Interviewer: What chemical problem does this site pose?

Designer: The target, a DUF6968 domain-containing protein from Nocardia, presents a helix with hydrophobic and charged side chains, a neighboring strand and an acidic loop. An antibody Fv has to complement all three. All the structures and binding effects we discuss are computed, not measured.

Interviewer: The target sequence is: MPITWELGEPIAVRTLHRGEEAVTVEIGRPRPYMESEDFFCPFRIKGTELLDEGYTVGVDSVQALTLTLARIGDVLAASGDGYTYLGGEDLGFPRSSG

The starting Fv, numbered sequentially along each chain, is: VH: EVQLQQSGPGLVKPSQTLSLTCAISGDSITHIFFAWNWIRQSPSRGLEWLGRTRYFSYFVNDYAVSVKSRITINPDTSKNQFSLQLNSVTPEDTAVYYCARADLGFTSLFGHDLFEVWGQGTMVTVSS VL: QAVVTQPASVSGSPGQSITISCTGTSSDIGNKMFVSWYQQHPGKAPKLIIYENSRRASGISYRFSGSKSGNTASLTISGLQAEDEANYYCSSGSRKLSFGGGTKVTVL

The two are predicted to dock like this:
């Protein structure tokens, strides 16, 4: 996972819960993807332990960020872990299908 | 399970247009995390990436420089498929043509591979 | 046009390790481009085995490893087995891909 370890200072953070466990979603700054004209946007999801990390690639930094937010939304939904945000079931992330 | 099913004629005359179609099942052509590619293979040139289409608000196409003047890739959201058109073909365009899905990202929990899903291949011969 | 070069063939005996090189310019490979590797058996579509220089695809044996140094990427197959006899292709790029010419691996 060479690129995701360079998350740096998160540009955005959201705290979710699954039961009593706090789960933090951290989003890193979109950065140039290799020597291509693309950008990637890293993310990390952790509770008491690391739950997931990754990135998405977009044609510019805005698209990379938007796609990473949707990827996070899809990952959380696919987990089946019953995450809540501010006590509700809507986690406030965009989704790839909606 | 995601599957790609190719169709199209296997014989095309020189100077005409090669047309192939790739139908997608188990996924959507508008799935924002993926790109939909055409790749061909011949004994003389091996594997050759031709181009791709991807969707985010709009379809955006990228084409290999070697064929850019002759190639068009057309997505069709209503049929969940994408096509390849290659104009003005010559015998040097004789090849097995593949469509393939590429993931545009990675998560450690749900790992992705770049061209993991391929169509079955279509042998296209360009001959009089 | 693709400017990445592979040897035409490599052979080894069962149990040995072999390495396939993929060499290009600094703009084709260098330290700033991802390299992937594909395995292809006769009559079948290529199968991704390594991506992002060294990451194994899902379900790929630990006998396959990838690395990159300077302008050369390498695929190493350890513990060579009869089923490893196939053609192997490297690719470089993230959006406009280039493939190498392929390497036929023969298991003696």
């Amino acid at each position: 996972m060479p690129i995701t370890w360079e998350l740096g200072e998160p540009i955005a953070v959201r705290t979710l819960h699954r039961g009593e466990e706090a789960v933090t979603v951290e989003i890193g700054r979109p950065r140039p993807y290799m020597e291509s004209e693309d950008f990637f946007c890293p993310f990390r999801i952790k509770g008491t332990e690391l739950l997931d990390e990754g990135y998405t690639v977009g044609v510019d930094s805005v698209q990379a960020l938007t796609l990473t937010l949707a990827r996070i939304g899809d990952v959380l939904a696919a987990s089946g872990d019953g995450y809540t945000y501010l006590g509700g079931e809507d986690l406030g992330f965009p989704r790839s299908s909606g | 399970e995601v599957q790609l099913q190719q169709s199209g004629p296997g014989l095309v005359k020189p100077s005409q247009t090669l047309s192939l179609t790739c139908a997608i099942s188990g996924d959507s052509i508008t799935h924002i995390f993926f790109a939909w590619n055409w790749i061909r293979q011949s004994p003389s040139r091996g594997l050759e990436w031709l181009g791709r289409t991807r969707y985010f608000s709009y379809f955006v196409n990228d084409y290999a420089v070697s064929v850019k003047s002759r190639i068009t890739i057309n997505p069709d959201t209503s049929k969940n498929q994408f096509s390849l058109q290659l104009n003005s073909v010559t015998p040097e365009d004789t090849a097995v043509y593949y469509c393939a899905r590429a993931d545009l990202g990675f998560t450690s929990l749900f790992g992705h591979d770049l061209f993991e899903v391929w169509g079955q291949g279509t042998m296209v011969t360009v001959s009089s | 046009q693709a400017v990445v070069t592979q040897p035409a063939s490599v052979s080894g005996s069962p149990g040995q390790s072999i390495t396939i090189s993929c060499t290009g310019t600094s703009s084709d490979i260098g330290n700033k481009m991802f390299v992937s590797w594909y395995q292809q058996h006769p009559g079948k579509a290529p199968k991704l085995i390594i991506y992002e220089n060294s990451r194994r695809a899902s379900g790929i044996s630990y006998r396959f490893s990838g690395s990159k140094s300077g302008n050369t990427a390498s695929l190493t197959i350890s513990g060579l087995q009869a089923e490893d006899e196939a053609n192997y292709y490297c690719s470089s790029g993230s959006r406009k891909l280039s493939f190498g010419g392929g390497t036929k691996v023969t298991v003696l």

What does VH H31N do?

Designer: It is expected to reduce affinity. VH His31, in CDR-H1, only grazes target Ser96, yet with asparagine there is no reliable pose. So light a contact doesn't explain the loss.

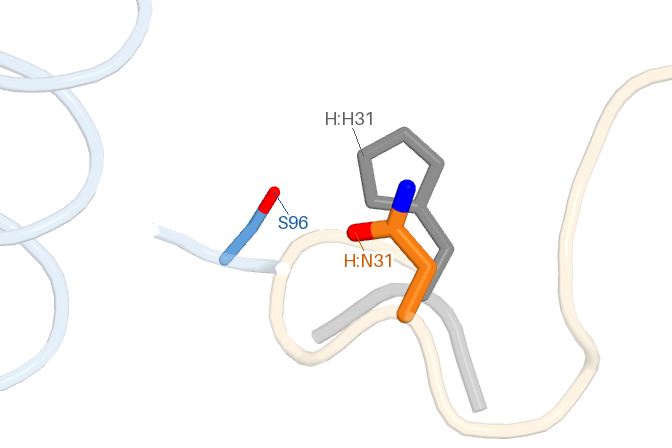
VH H31N beside target Ser96, with the old side chain gray, the new one orange and the target blue. These views use one predicted model apiece and draw its polar contacts as dashes; the text counts only contacts that most of the models share.

Interviewer: And VH F33K + VH F56T + VL R55W?

Designer: That is computed to be strongly unfavorable, with no dependable pose. VH Phe33 covers target Leu67, Ala70 and Arg71, and VH Phe56 lies against target Gln63, Thr66 and Leu67. VL Arg55 has no lasting contact. Stripping both rings from the helix is a plausible cause, though no substitution is isolated.

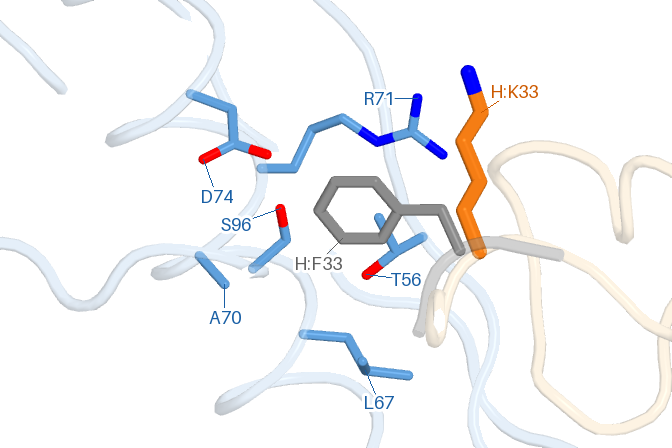
VH F33K, laid onto the earlier pose, near target Leu67, Ala70 and Arg71.

Interviewer: What about VL R55L alone?

Designer: Affinity is expected to stay about the same. Neither side chain holds on to the target from this CDR-L2 position, although some CDR-H3 contacts rearrange. We keep the starting design.

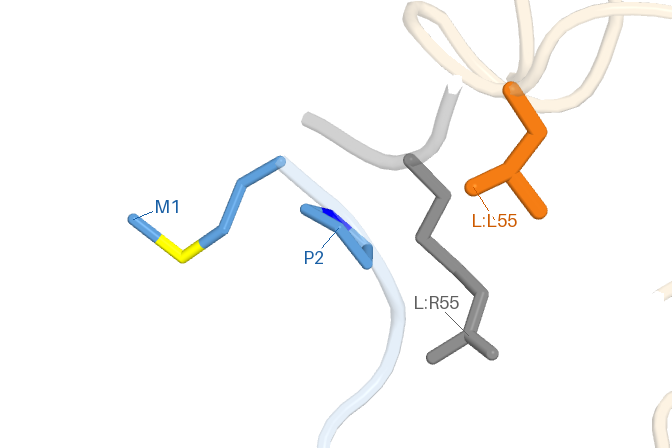
VL R55L with target Met1 and Pro2.

Interviewer: How does VH F33S + VH F106Y + VH L109R fare?

Designer: It is expected to reduce affinity sharply, and the pose becomes uncertain. Besides losing the VH Phe33 ring, it alters CDR-H3, where VH Phe106 rests on target Tyr55 and VH Leu109 on target Asp52. Any of the three could be responsible.

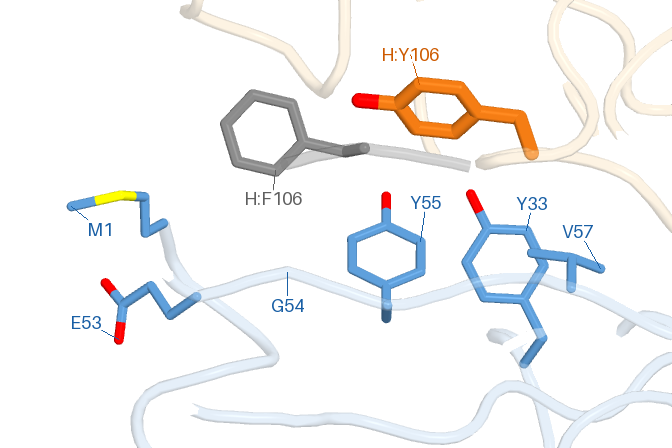
VH F106Y, laid onto the earlier pose, near target Glu53, Gly54 and Tyr55.

Interviewer: Take VH D103Q + VH G105S + VL S94R.

Designer: The set is computed to be very unfavorable and yields no trustworthy pose. Neutral glutamine cannot reproduce the salt bridge from VH Asp103 to target Arg71. Larger side chains may also crowd VH Gly105, near that arginine, and VL Ser94, against target Tyr33.

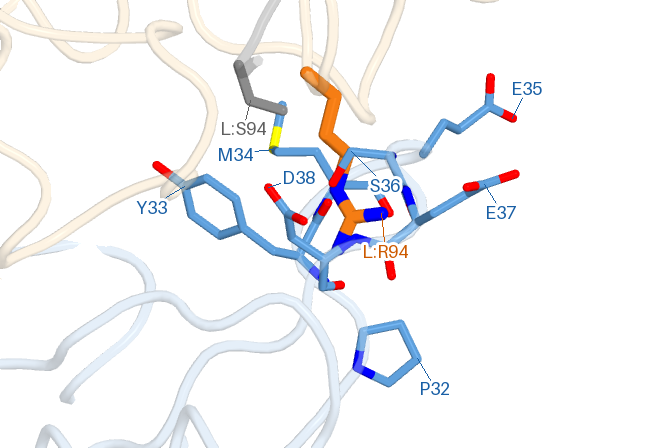
VL S94R, laid onto the earlier pose, beside target Tyr33 and its loop.

Interviewer: What follows from VH R54Y + VH F56L + VH L104I?

Designer: It is expected to reduce affinity greatly, again without a settled pose. VH Arg54 only skims the target, but VH Phe56 covers part of the helix and VH Leu104 makes a backbone hydrogen bond to target Val57. Leucine may not substitute for a flat ring, and isoleucine's branching may strain the backbone.

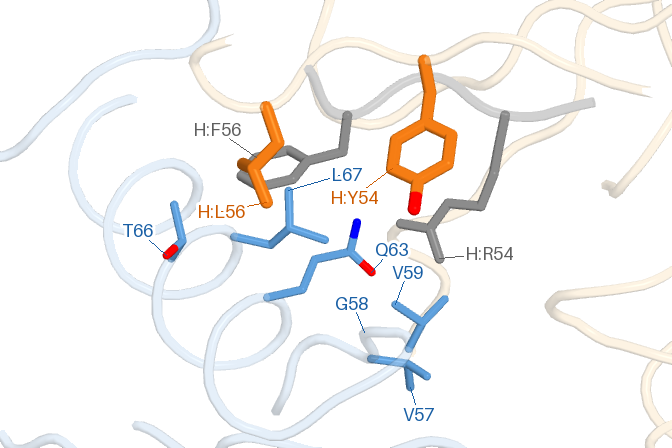
VH F56L and VH R54Y near target Val57, Gln63, Thr66 and Leu67.

Interviewer: And VH T107S + VL N31G + VL F34P?

Designer: This is expected to enhance affinity and becomes the current lead. VH Thr107 merely brushes the strand, whereas serine hydrogen-bonds to target Asp52, perhaps because its hydroxyl turns more freely without the methyl. VL position 31 stays out of contact, and VL Pro34 gives up most of phenylalanine's packing on target Ile3, Tyr33 and Met34. The new bond may help, but the credit belongs to the group.

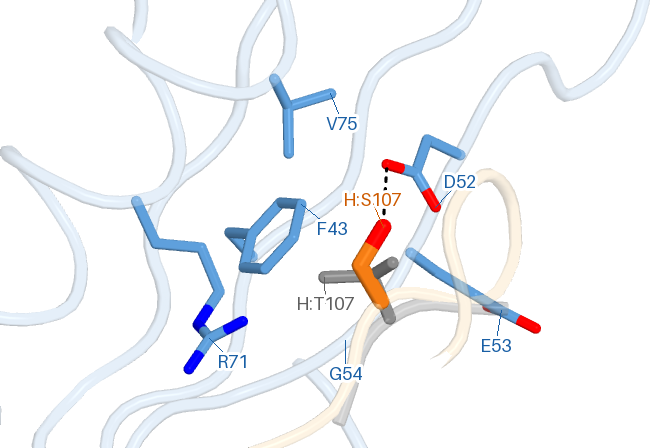
VH T107S near target Asp52, Glu53 and Gly54.

Interviewer: What does VH G105L do to that lead?

Designer: It is computed to be highly unfavorable. Glycine sits lightly by target Tyr55, Thr56 and Arg71. Leucine presses against that arginine, while the VH Asp103 salt bridge and the VH Leu104 backbone bond disappear. I infer there is little room for a side chain.

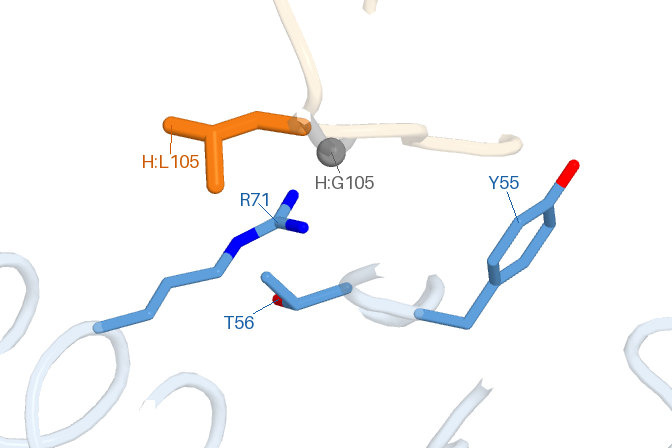
VH G105L among target Tyr55, Thr56 and Arg71.

Interviewer: How about VH F106R?

Designer: This substitution is expected to reduce affinity substantially. Arginine keeps phenylalanine's backbone bond and packing with target Tyr55, so the contacts don't explain it. Possibly a flexible, charged side chain suits this spot less than an aromatic ring.

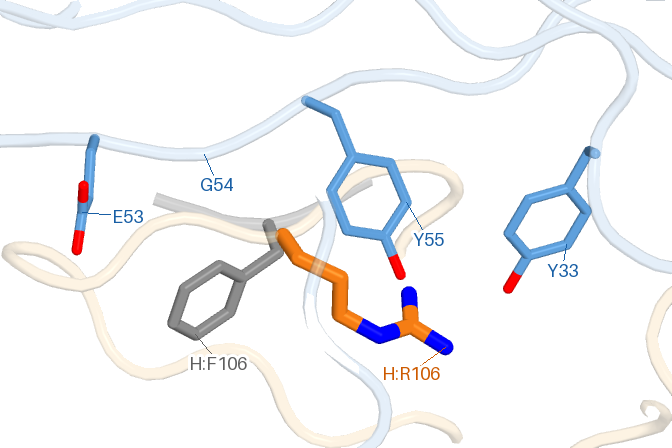
VH F106R beside target Tyr33, Gly54 and Tyr55.

Interviewer: And VL N53V?

Designer: It is computed to be roughly neutral. Asparagine in this CDR-L2 position just reaches target Pro2, and valine makes no consistent contact. Other contacts come and go, and the current lead stands.

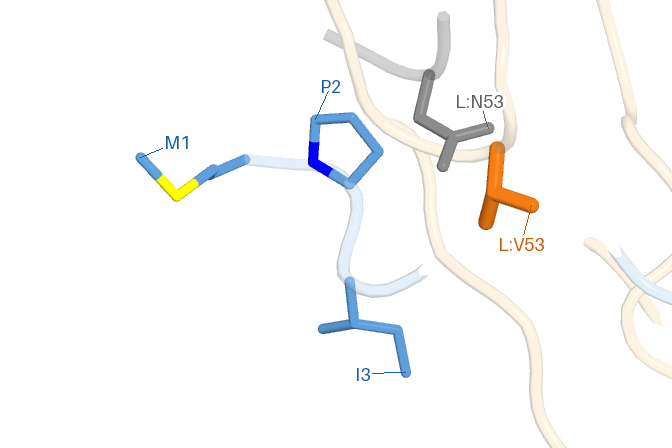
VL N53V near target Met1, Pro2 and Ile3.

Interviewer: What happens with VH S108I + VL M33G + VL N53V?

Designer: Little change in affinity is expected, so none carries forward. VH Ile108 loses serine's side-chain hydrogen bonds to target Asp52 and Glu53, but keeps the backbone ones and leans on Glu53. VL Gly33 trades packing on target Met34 for a backbone bond, and VL Val53 stays peripheral. Gains and losses may cancel.

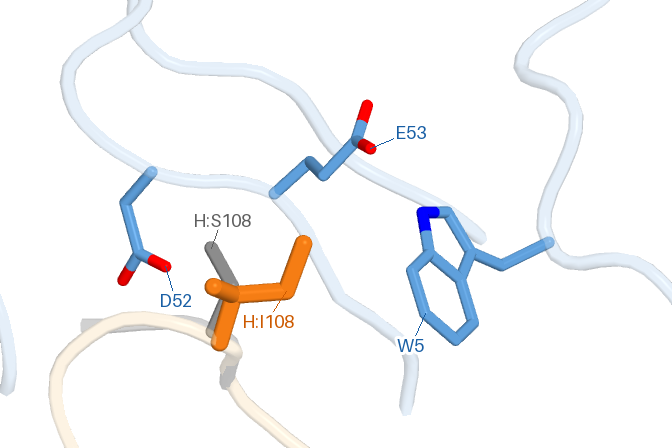
VH S108I with target Trp5, Asp52 and Glu53.

Interviewer: Consider VH R54K + VH F106W + VL S27T.

Designer: That round is computed to be favorable, and all three join the current lead. VH Trp106 keeps the backbone bond to target Tyr55 and extends its packing to target Trp5, Glu53 and Gly54. VH Lys54 loses arginine's hydrogen bond to target Gln63, and VL Thr27 drops a faint contact with target Glu35. The broader ring is an appealing explanation, but it isn't tested alone.

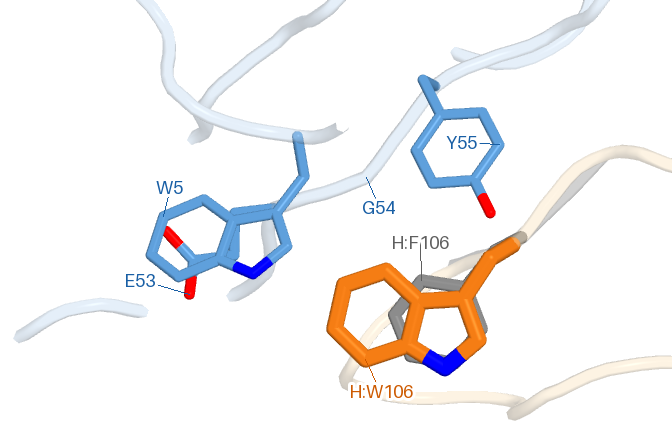
VH F106W with target Trp5, Glu53, Gly54 and Tyr55.

Interviewer: What about VH F56A + VH L104M + VL E52R?

Designer: Together they are expected to reduce affinity markedly, and the pose shifts. VH Ala56 meets target Val59 instead of the helix. VL Arg52 loses glutamate's hydrogen bonds to target Thr4, Tyr33 and Tyr55. VH Met104 still contacts target Val57 and adds a backbone bond, so I suspect the other two.

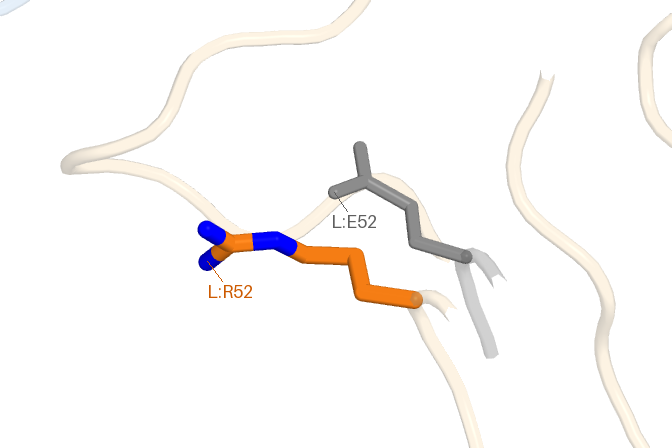
VL E52R, with the old binder laid onto the new pose and no target residue close enough to draw.

Interviewer: And VL M33G by itself?

Designer: It is expected to enhance affinity, so it enters the current lead. Methionine rests on target Ser36, while glycine only skirts the loop. VL Pro34 now packs against target Tyr33, and VL Arg55 hydrogen-bonds to target Tyr55, though a few other contacts fade. Removing bulk may let CDR-L1 settle better.

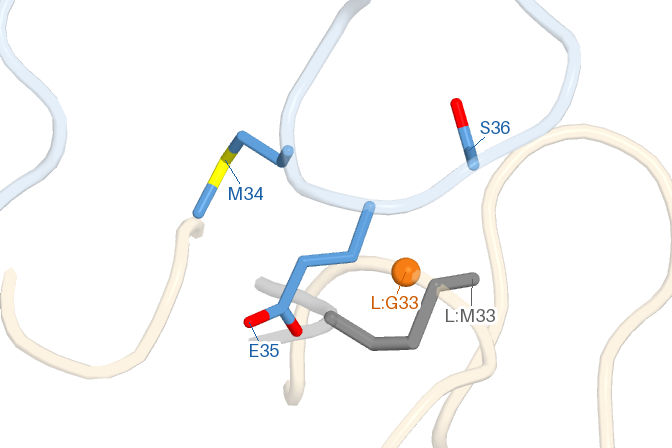
VL M33G beside target Met34, Glu35 and Ser36.

Interviewer: How does VH S57L + VH S108Y + VL N53V compare?

Designer: It is computed to be strongly unfavorable. VH position 57 stays off the target, and VL position 53 still only grazes target Met34. VH Tyr108 retains the backbone bonds but loses serine's side-chain bonds. The isoleucine variant loses those too without a net penalty, so they aren't a sufficient explanation.

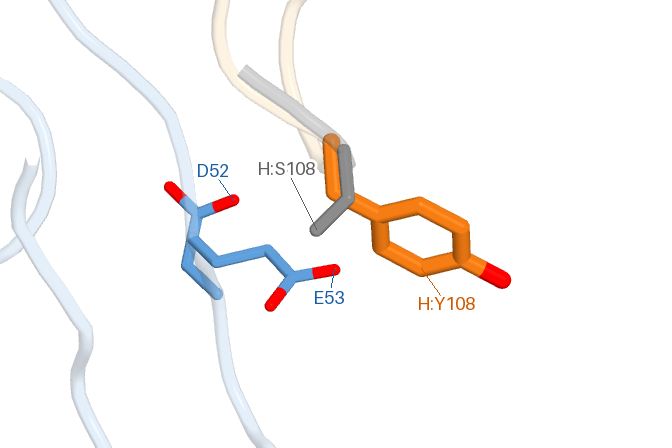
VH S108Y beside target Asp52 and Glu53.

Interviewer: Which design comes out best overall?

Designer: It combines VH R54K + F106W + T107S with VL S27T + N31G + M33G + F34P. It is expected to enhance affinity greatly over the start, and its modelled interface is well defined.

Its sequence is: VH: EVQLQQSGPGLVKPSQTLSLTCAISGDSITHIFFAWNWIRQSPSRGLEWLGRTKYFSYFVNDYAVSVKSRITINPDTSKNQFSLQLNSVTPEDTAVYYCARADLGWSSLFGHDLFEVWGQGTMVTVSS VL: QAVVTQPASVSGSPGQSITISCTGTSTDIGGKGPVSWYQQHPGKAPKLIIYENSRRASGISYRFSGSKSGNTASLTISGLQAEDEANYYCSSGSRKLSFGGGTKVTVL

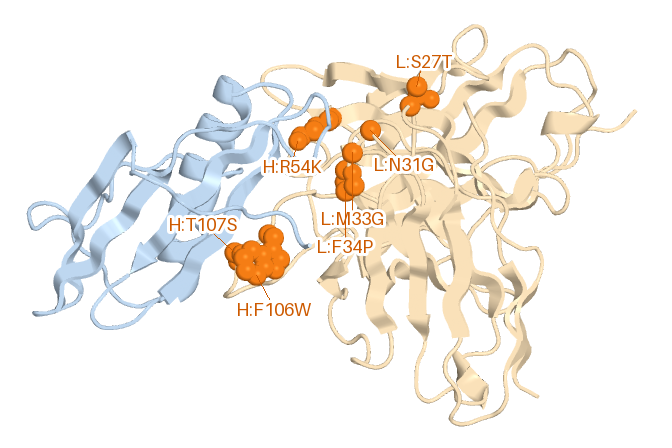
The final complex, target pale blue and binder pale orange, with side chains that differ from the start as orange spheres.

Interviewer: So what does this target want from a binder?

Designer: The predictions favor aromatic rings at VH 33 and 56 over the helix around target Leu67, and an acid at VH 103 facing target Arg71. In CDR-H3 they favor glycine at VH 105, a large aromatic at VH 106 against target Tyr55, and serines at VH 107 and 108 bonding to target Asp52, with the backbone paired along the strand. They also favor a compact VL Gly33 and Pro34, VL Glu52 bonding to target Tyr33 and Tyr55, and VL Arg95 facing target Glu37 and Asp38.

The clearest things to avoid are bulk at VH 105, arginine at VH 106 and asparagine at VH 31. Replacing the rings on the helix also looks risky, though that evidence comes only from combined substitutions.